# Nanobody mutants against a plasmid maintenance system killer protein

The target is the plasmid maintenance system killer protein from endosymbiont GvMRE of Glomus versiforme.

Target sequence: MTAKKLFKDKDTEKVWNRIFVKKWSPSLQKKAWEEMTTLFAFAANLNQLKTIFGTDLEKLKGRRQGQHSIRVNDQFRLCFIWETGKVYQVELVDYHKERK

Starting nanobody, numbered sequentially along the chain: QVQLVESGGGLVQAGGTLKLSCAASGSTSRRPISAWYRQAPGKQRELVASINSNGITAYADSVKGRFTISKDNAENTLYLRMNSLKPEDTAVYYCKAILNPRSRRKSYWGQGTQVTVSS

Computed backbone of the complex, before any changes:
Amino acid sequence: MTAKKLFKDKDTEKVWNRIFVKKWSPSLQKKAWEEMTTLFAFAANLNQLKTIFGTDLEKLKGRRQGQHSIRVNDQFRLCFIWETGKVYQVELVDYHKERK
Amino acid sequence: QVQLVESGGGLVQAGGTLKLSCAASGSTSRRPISAWYRQAPGKQRELVASINSNGITAYADSVKGRFTISKDNAENTLYLRMNSLKPEDTAVYYCKAILNPRSRRKSYWGQGTQVTVSS
């Protein structure tokens, strides 16, 4: 059961569940959780997401084509698939380690 | 700084109605994006309903048709009217406000109000 899962990995799911993940700072996890609450609350309409997140929301290209991201801080993003009012495969990603 | 205070929770029999209020205080005269969440013991906090600055609403499937979110911008108050309540609606209900001007987004949570639906 892979393509339609809400979270891409267990660590992101732990952040959503308020379960501490040692590899990430507390402030990152709190911010990521807050951004996820907003993302899930307004996922039904992509134009609403664009209004809420502004320039922090980006449609991705290259190896992540078909995904969007929301900037969490200068280093991390939440990446996800948006399809027909639903969000899938949410992943907290170290953007400094990603190639464009 | 914004403070959110929920009220209106309580004990109600199945099939009953409750109206929750969330009063915003502290600063601000802008149009927040607002939502109600709930969390039952041992469960994840889940979205119940949301309303954006233009009044467009969204609802969780489990409450659609039974719950109504609304807001009164003049009173800085968010409401959740809950009809046809079921025992599975038992939870702590939280309001959330999102301030998203051209500065960075800030989210505020209330302390929660308990809703208990007995059969």

All structures and binding effects here are model predictions, and experiments might show otherwise.

## CDR3 and CDR2

What binder changes Lys96Glu and Arg105His do is reduce predicted binding. Both remove positive charge from CDR3, but neither the start nor this mutant docks reliably, so no contacts explain the result. The start remains the working design.

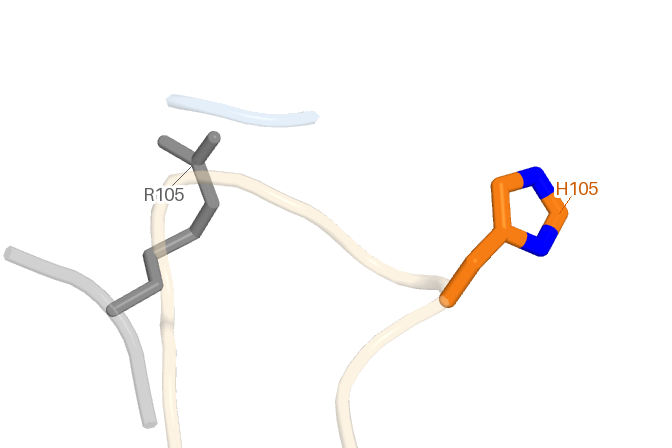
Arg105His, with the old binder overlaid on the new pose, old side chain gray and new orange; target residues, blue in other close-ups, are too distant to draw. Only one of the repeated predictions is pictured each time, with dashes for its possible hydrogen bonds; only those that persist from model to model count as bonds in the text.

Checked in silico, Arg105Thr alone looks like a downgrade. With the pose still uncertain, the preference for arginine has no structural explanation.

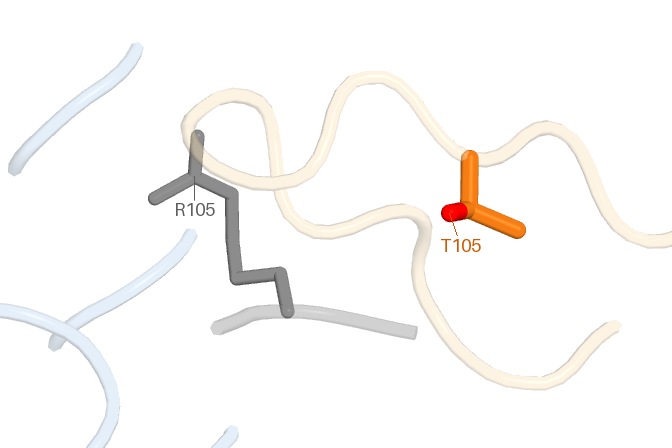
Arg105Thr, with the old binder overlaid on the new pose and no target residue nearby.

Next come Ala58Thr and Ser107His. Predicted call: greatly enhanced binding. A well-defined pose appears, with binder His107 lying against target Glu34 and Glu35 and hydrogen bonding to the latter, while binder Thr58 grazes target Gln48. A hydrogen-bond donor plausibly suits that acidic stretch of helix, though the credit cannot be divided. Both changes enter the working design.

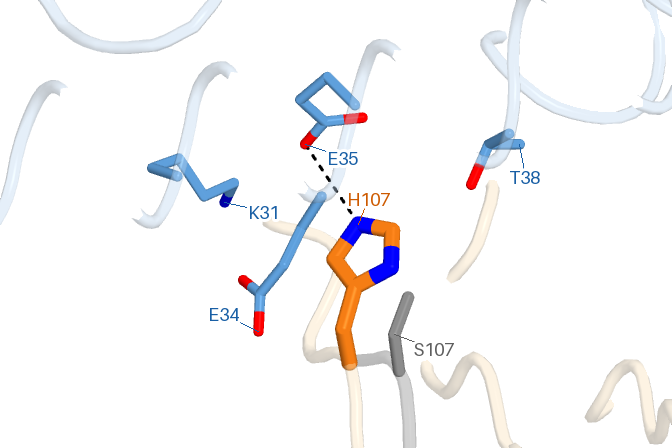
Ser107His beside target Lys31, Glu34, Glu35 and Thr38.

Versus the working design, the Thr58Met and Arg102His mutant is predicted to be a much weaker binder. It no longer docks reliably. Binder Thr58 only brushes target Gln48 beforehand, and binder Arg102 has no lasting partner, so the contacts say little about why.

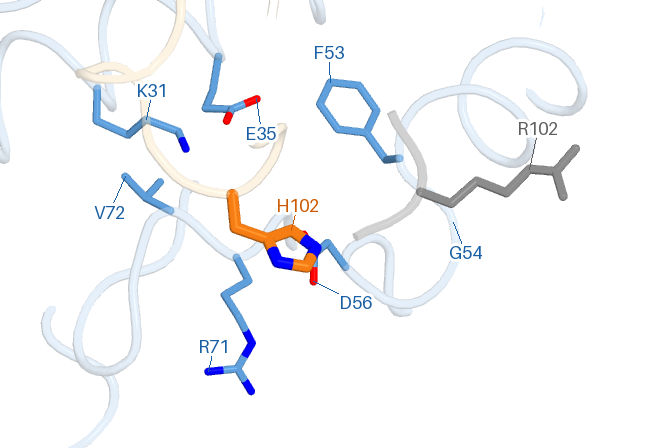
Arg102His overlaid on the earlier pose, near target Glu35, Phe53, Asp56 and Arg71.

Computed against the working design, Arg104Glu is strongly negative for binding. The pose becomes uncertain, although binder Arg104 has no persistent contact to lose. Charge reversal near target Glu34 and Glu35 may be unfavorable in this version of the loop.

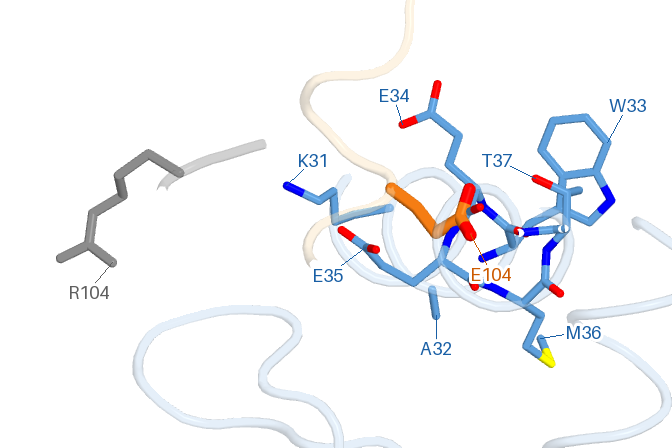
Arg104Glu overlaid on the earlier pose, near target Lys31, Glu34 and Glu35.

## Around binder positions 105 and 50

What Thr58Tyr and Arg105Trp do is sharply reduce modelled binding. In the working design, binder Arg105 forms salt bridges with target Glu35 and Asp56, rests against target Phe53 and Asp56, and hydrogen bonds to the target backbone at Phe53 and Arg71. Its own backbone bonds to target Lys31. Tryptophan cannot supply those salt bridges, but either bulky replacement could explain why the mutant finds no settled pose.

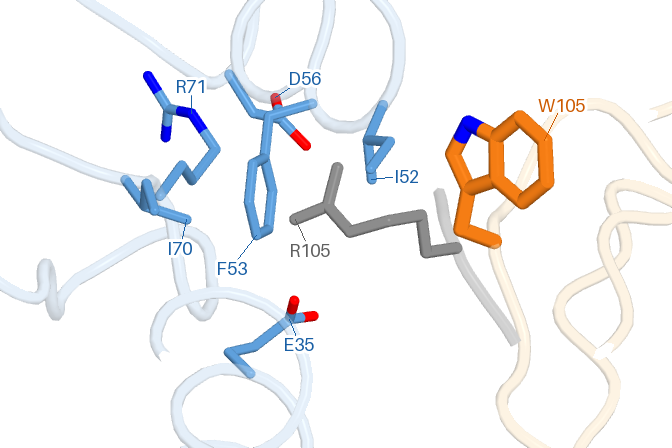
Arg105Trp overlaid on the earlier pose, among target Glu35, Phe53, Asp56 and Arg71.

Checked in silico, Ser50Asp with Arg105Ile looks like a major downgrade. No dependable pose remains. Isoleucine cannot pair with the target's acids, and aspartate puts a charge where binder Ser50 meets target Phe42; both may contribute.

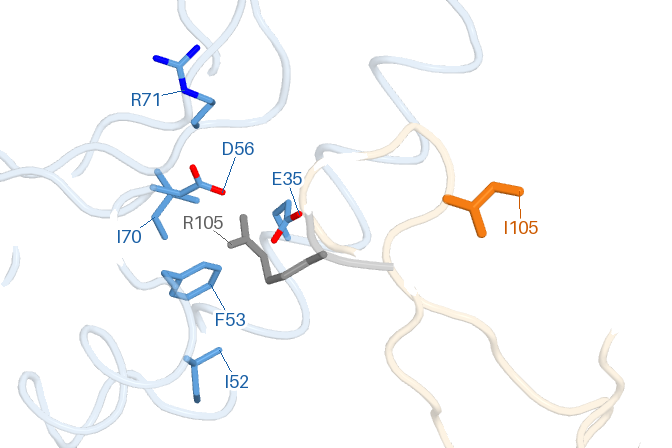
Arg105Ile overlaid on the earlier pose, near target Glu35, Ile52, Phe53 and Asp56.

The next mutant carries Lys96Val and Arg105Val. Predicted call: reduced binding. Binder Val96 loses the lysine's hydrogen bonds to target Thr37 and Thr38, and binder Val105 keeps only the packing against target Phe53. The pose shifts: binder His107 loses its bond to target Glu35, while binder Ser50 and Asn52 gain bonds to the target's Ala41 backbone and Gln48, respectively. These apparently do not repay the lost polar contacts.

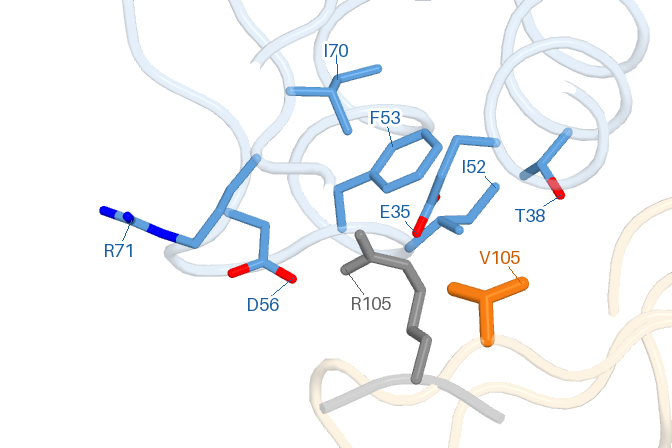
Arg105Val among target Glu35, Thr38, Phe53 and Asp56.

Versus the working design, the mutant with Ser50Ile, Ile98Val and Arg105Gly is expected to bind far more weakly. Its placement is unresolved. It adds bulk beside target Phe42, shortens a side chain just reaching target Thr38, and deletes the arginine's salt bridges, so the cause cannot be singled out.

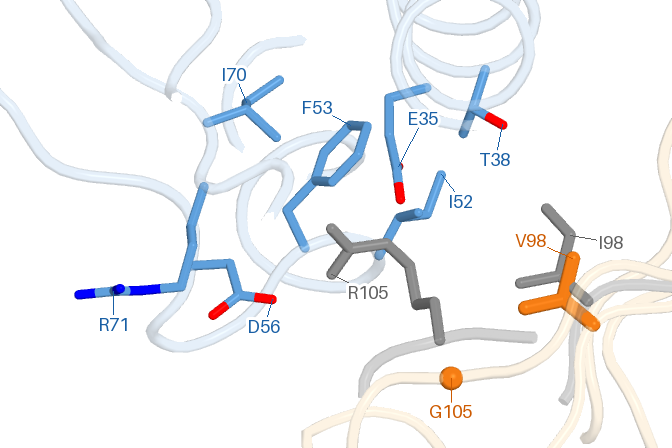
Arg105Gly and Ile98Val overlaid on the earlier pose, near target Glu35, Thr38, Ile52 and Asp56.

Computed together, Ile33Val, Ser50Lys and Arg102Lys are strongly negative for binding. Docking becomes unreliable even with binder Arg105 intact. Valine may fall short of target Ile52, which binder Ile33 touches, and a long, charged lysine at position 50 may fit poorly against target Phe42.

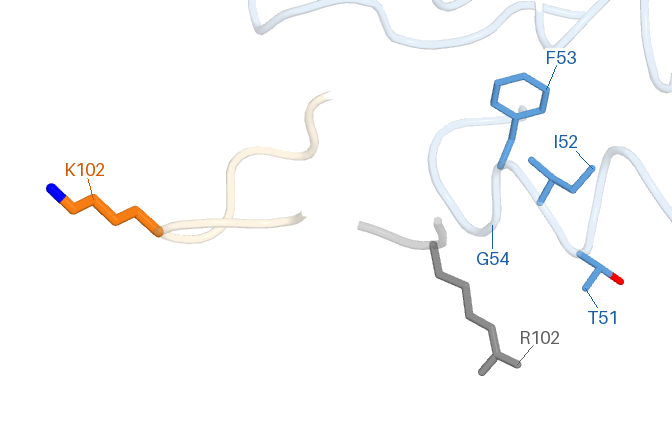
Arg102Lys overlaid on the earlier pose, near target Thr51, Ile52, Phe53 and Gly54.

## CDR1 and its neighboring loops

What Ile33Leu, Asn100Arg and Arg104Glu do is boost predicted binding. Binder Leu33 meets target Phe42, whereas isoleucine meets target Ile52. Binder Arg100 replaces an unengaged asparagine and forms a salt bridge with target Asp56, and binder Glu104 brushes target Lys31. Binder Thr58 and His107 gain packing against target Phe42 and Lys31, respectively, while binder Arg105 loses its bond to the target's Phe53 backbone.

All three changes join the working design. Since Arg104Glu fares badly alone, its companions may offset its cost or alter its surroundings.

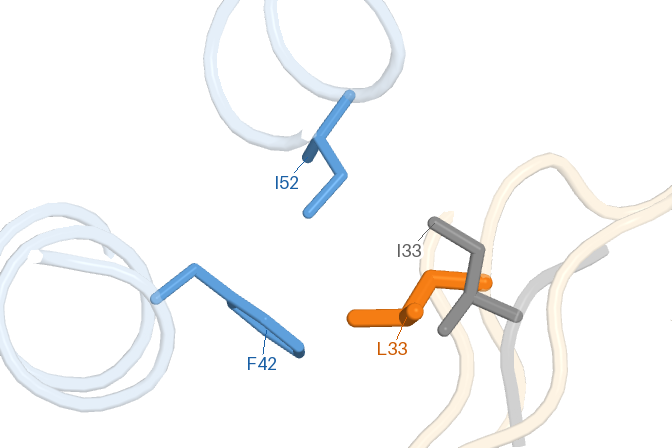
Ile33Leu beside target Phe42 and Ile52.

Checked in silico, Ser50Asp with Ile98Val looks like a severe downgrade. The binder has no clear placement. Aspartate again brings charge to target Phe42, while valine may give up light contacts with target Thr38 and Ile52.

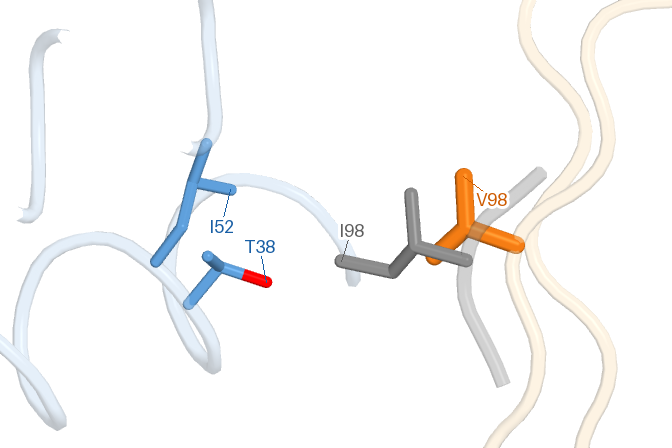
Ile98Val overlaid on the earlier pose, beside target Thr38 and Ile52.

Now Ser34Met, on its own. Predicted call: enhanced binding. Neither side chain makes lasting contact with the target, but binder Arg100 gains a hydrogen bond to the backbone of target Phe53. Methionine may improve packing within the nanobody and so help position its loops. Met34 stays in the working design.

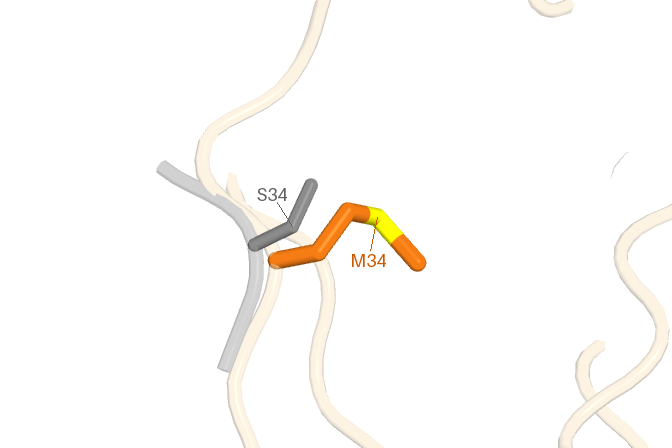
Ser34Met, with no target residue close enough to draw.

Versus the working design, the Arg30Ala, Asn54Asp and Lys106Tyr mutant is predicted to be much the weaker binder. It adopts a different pose, with binder Asp54 just reaching target Gln48. None of the replaced residues holds the target steadily, so their contacts do not explain the drop.

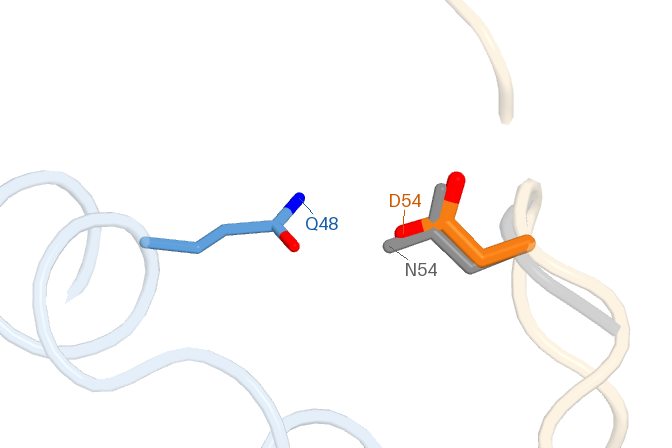
Asn54Asp near target Gln48, with the old binder overlaid on the new pose.

## Along the CDR2 and CDR3 flanks

Computed against the working design, Ser50Asn with Arg105Ser is strongly negative for binding. Binder Asn50 still touches target Phe42. Binder Ser105 keeps the backbone bond to target Lys31 and hydrogen bonds to target Glu35, but the arginine's salt bridges and packing are gone. Binder Leu33 and Thr58 also leave target Phe42, and Thr58 loses its hydrogen bond to target Gln48. New packing of binder Arg100 against target Phe53, and a salt bridge from binder Glu104 to target Lys31, seem insufficient compensation.

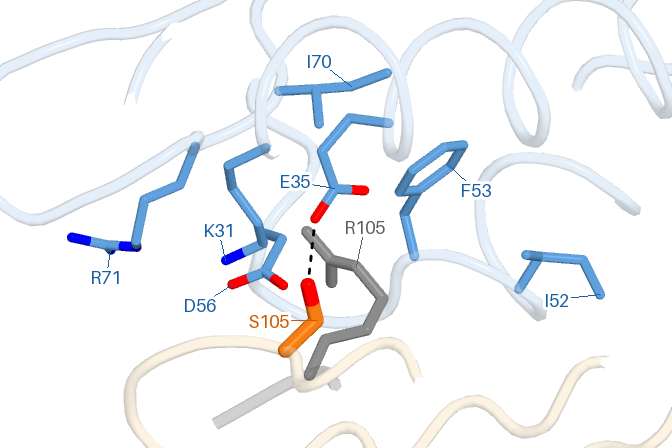
Arg105Ser among target Lys31, Glu35, Phe53 and Asp56.

What Thr28Val and Thr57Ile do is leave predicted binding about where it is. Neither binder position engages the target before or after, which may explain the tolerance, although binder Trp109 loses packing against target Thr37. The working design keeps both threonines.

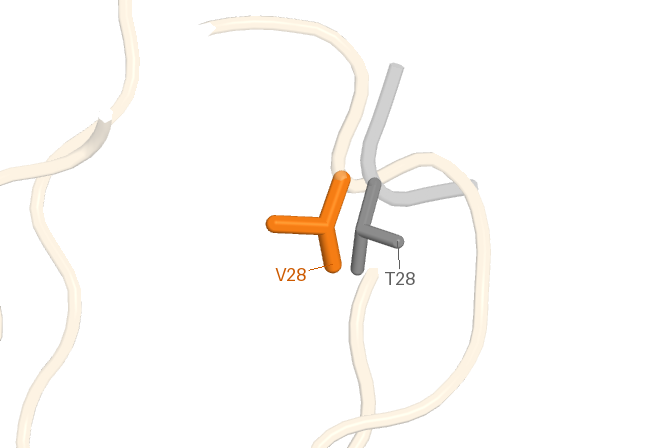
Thr28Val, with no target residue within drawing range.

Checked alone in silico, Lys106Tyr looks like a large downgrade. The pose becomes uncertain, which the contacts do not explain, since binder Lys106 has no regular target partner. This change could account for the result of the earlier triple mutant containing it.

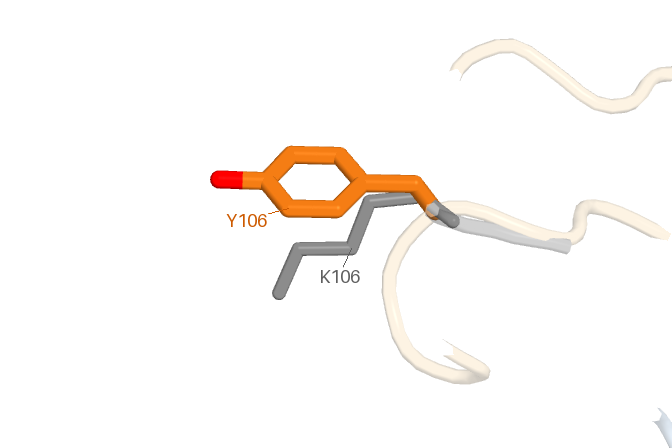
Lys106Tyr overlaid on the earlier pose, with no target residue nearby.

The next change is Thr58Asn. Predicted call: greatly reduced binding. Threonine packs against target Phe42 and hydrogen bonds to target Gln48; asparagine merely skims target Ala41 and Ala44. Binder Asn52 takes over the threonine's contacts, and binder Ser50 bonds to the target's Ala41 backbone. However, binder Arg45 and Leu47 lose packing against target Trp33 and Phe42, respectively, and binder Arg100 loses its salt bridge. Threonine's methyl and hydroxyl probably suit this partly nonpolar, partly polar site better than an amide does.

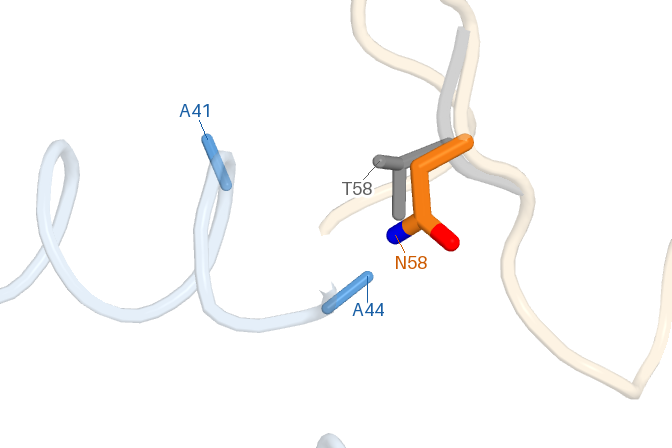
Thr58Asn near target Ala41 and Ala44, with the old binder overlaid on the new pose.

## The whole interface

The best design carries Ile33Leu, Ser34Met, Ala58Thr, Asn100Arg, Arg104Glu and Ser107His. It has a confidently modelled interface and is predicted to bind far better than the start.

Final sequence: QVQLVESGGGLVQAGGTLKLSCAASGSTSRRPLMAWYRQAPGKQRELVASINSNGITTYADSVKGRFTISKDNAENTLYLRMNSLKPEDTAVYYCKAILRPRSERKHYWGQGTQVTVSS

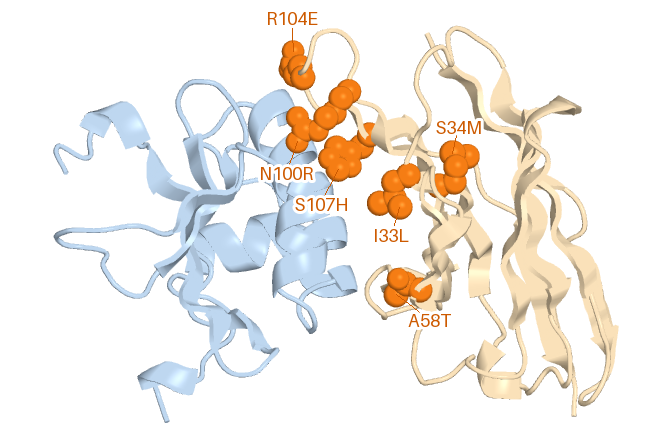
The final complex, target pale blue and binder pale orange, with side chains that differ from the start as orange spheres.

The predictions favor positive charge and hydrogen-bond donors facing the target's acids: binder Arg105 spanning target Glu35 and Asp56, binder Arg100 at Asp56, and binder His107 against Glu34 and Glu35. Around target Phe42 they favor uncharged binder side chains: nonpolar Leu33 and Leu47, small Ser50, and Thr58, which also bonds to target Gln48. Binder Tyr37, Lys96 and Ile98 add hydrogen bonds and packing at target Thr37 and Thr38. In the binder's framework, Arg45 and Trp109 lie against target Trp33, and Gln44 meets target Trp16 and Asn17.

The predictions argue against replacing binder Arg105 or Thr58. Charge or bulk at binder position 50 and a shorter side chain at 98 also look unfavorable, though neither is tested alone. Residues without lasting target contacts matter too: the predictions prefer methionine to serine at binder position 34, and lysine to tyrosine at 106.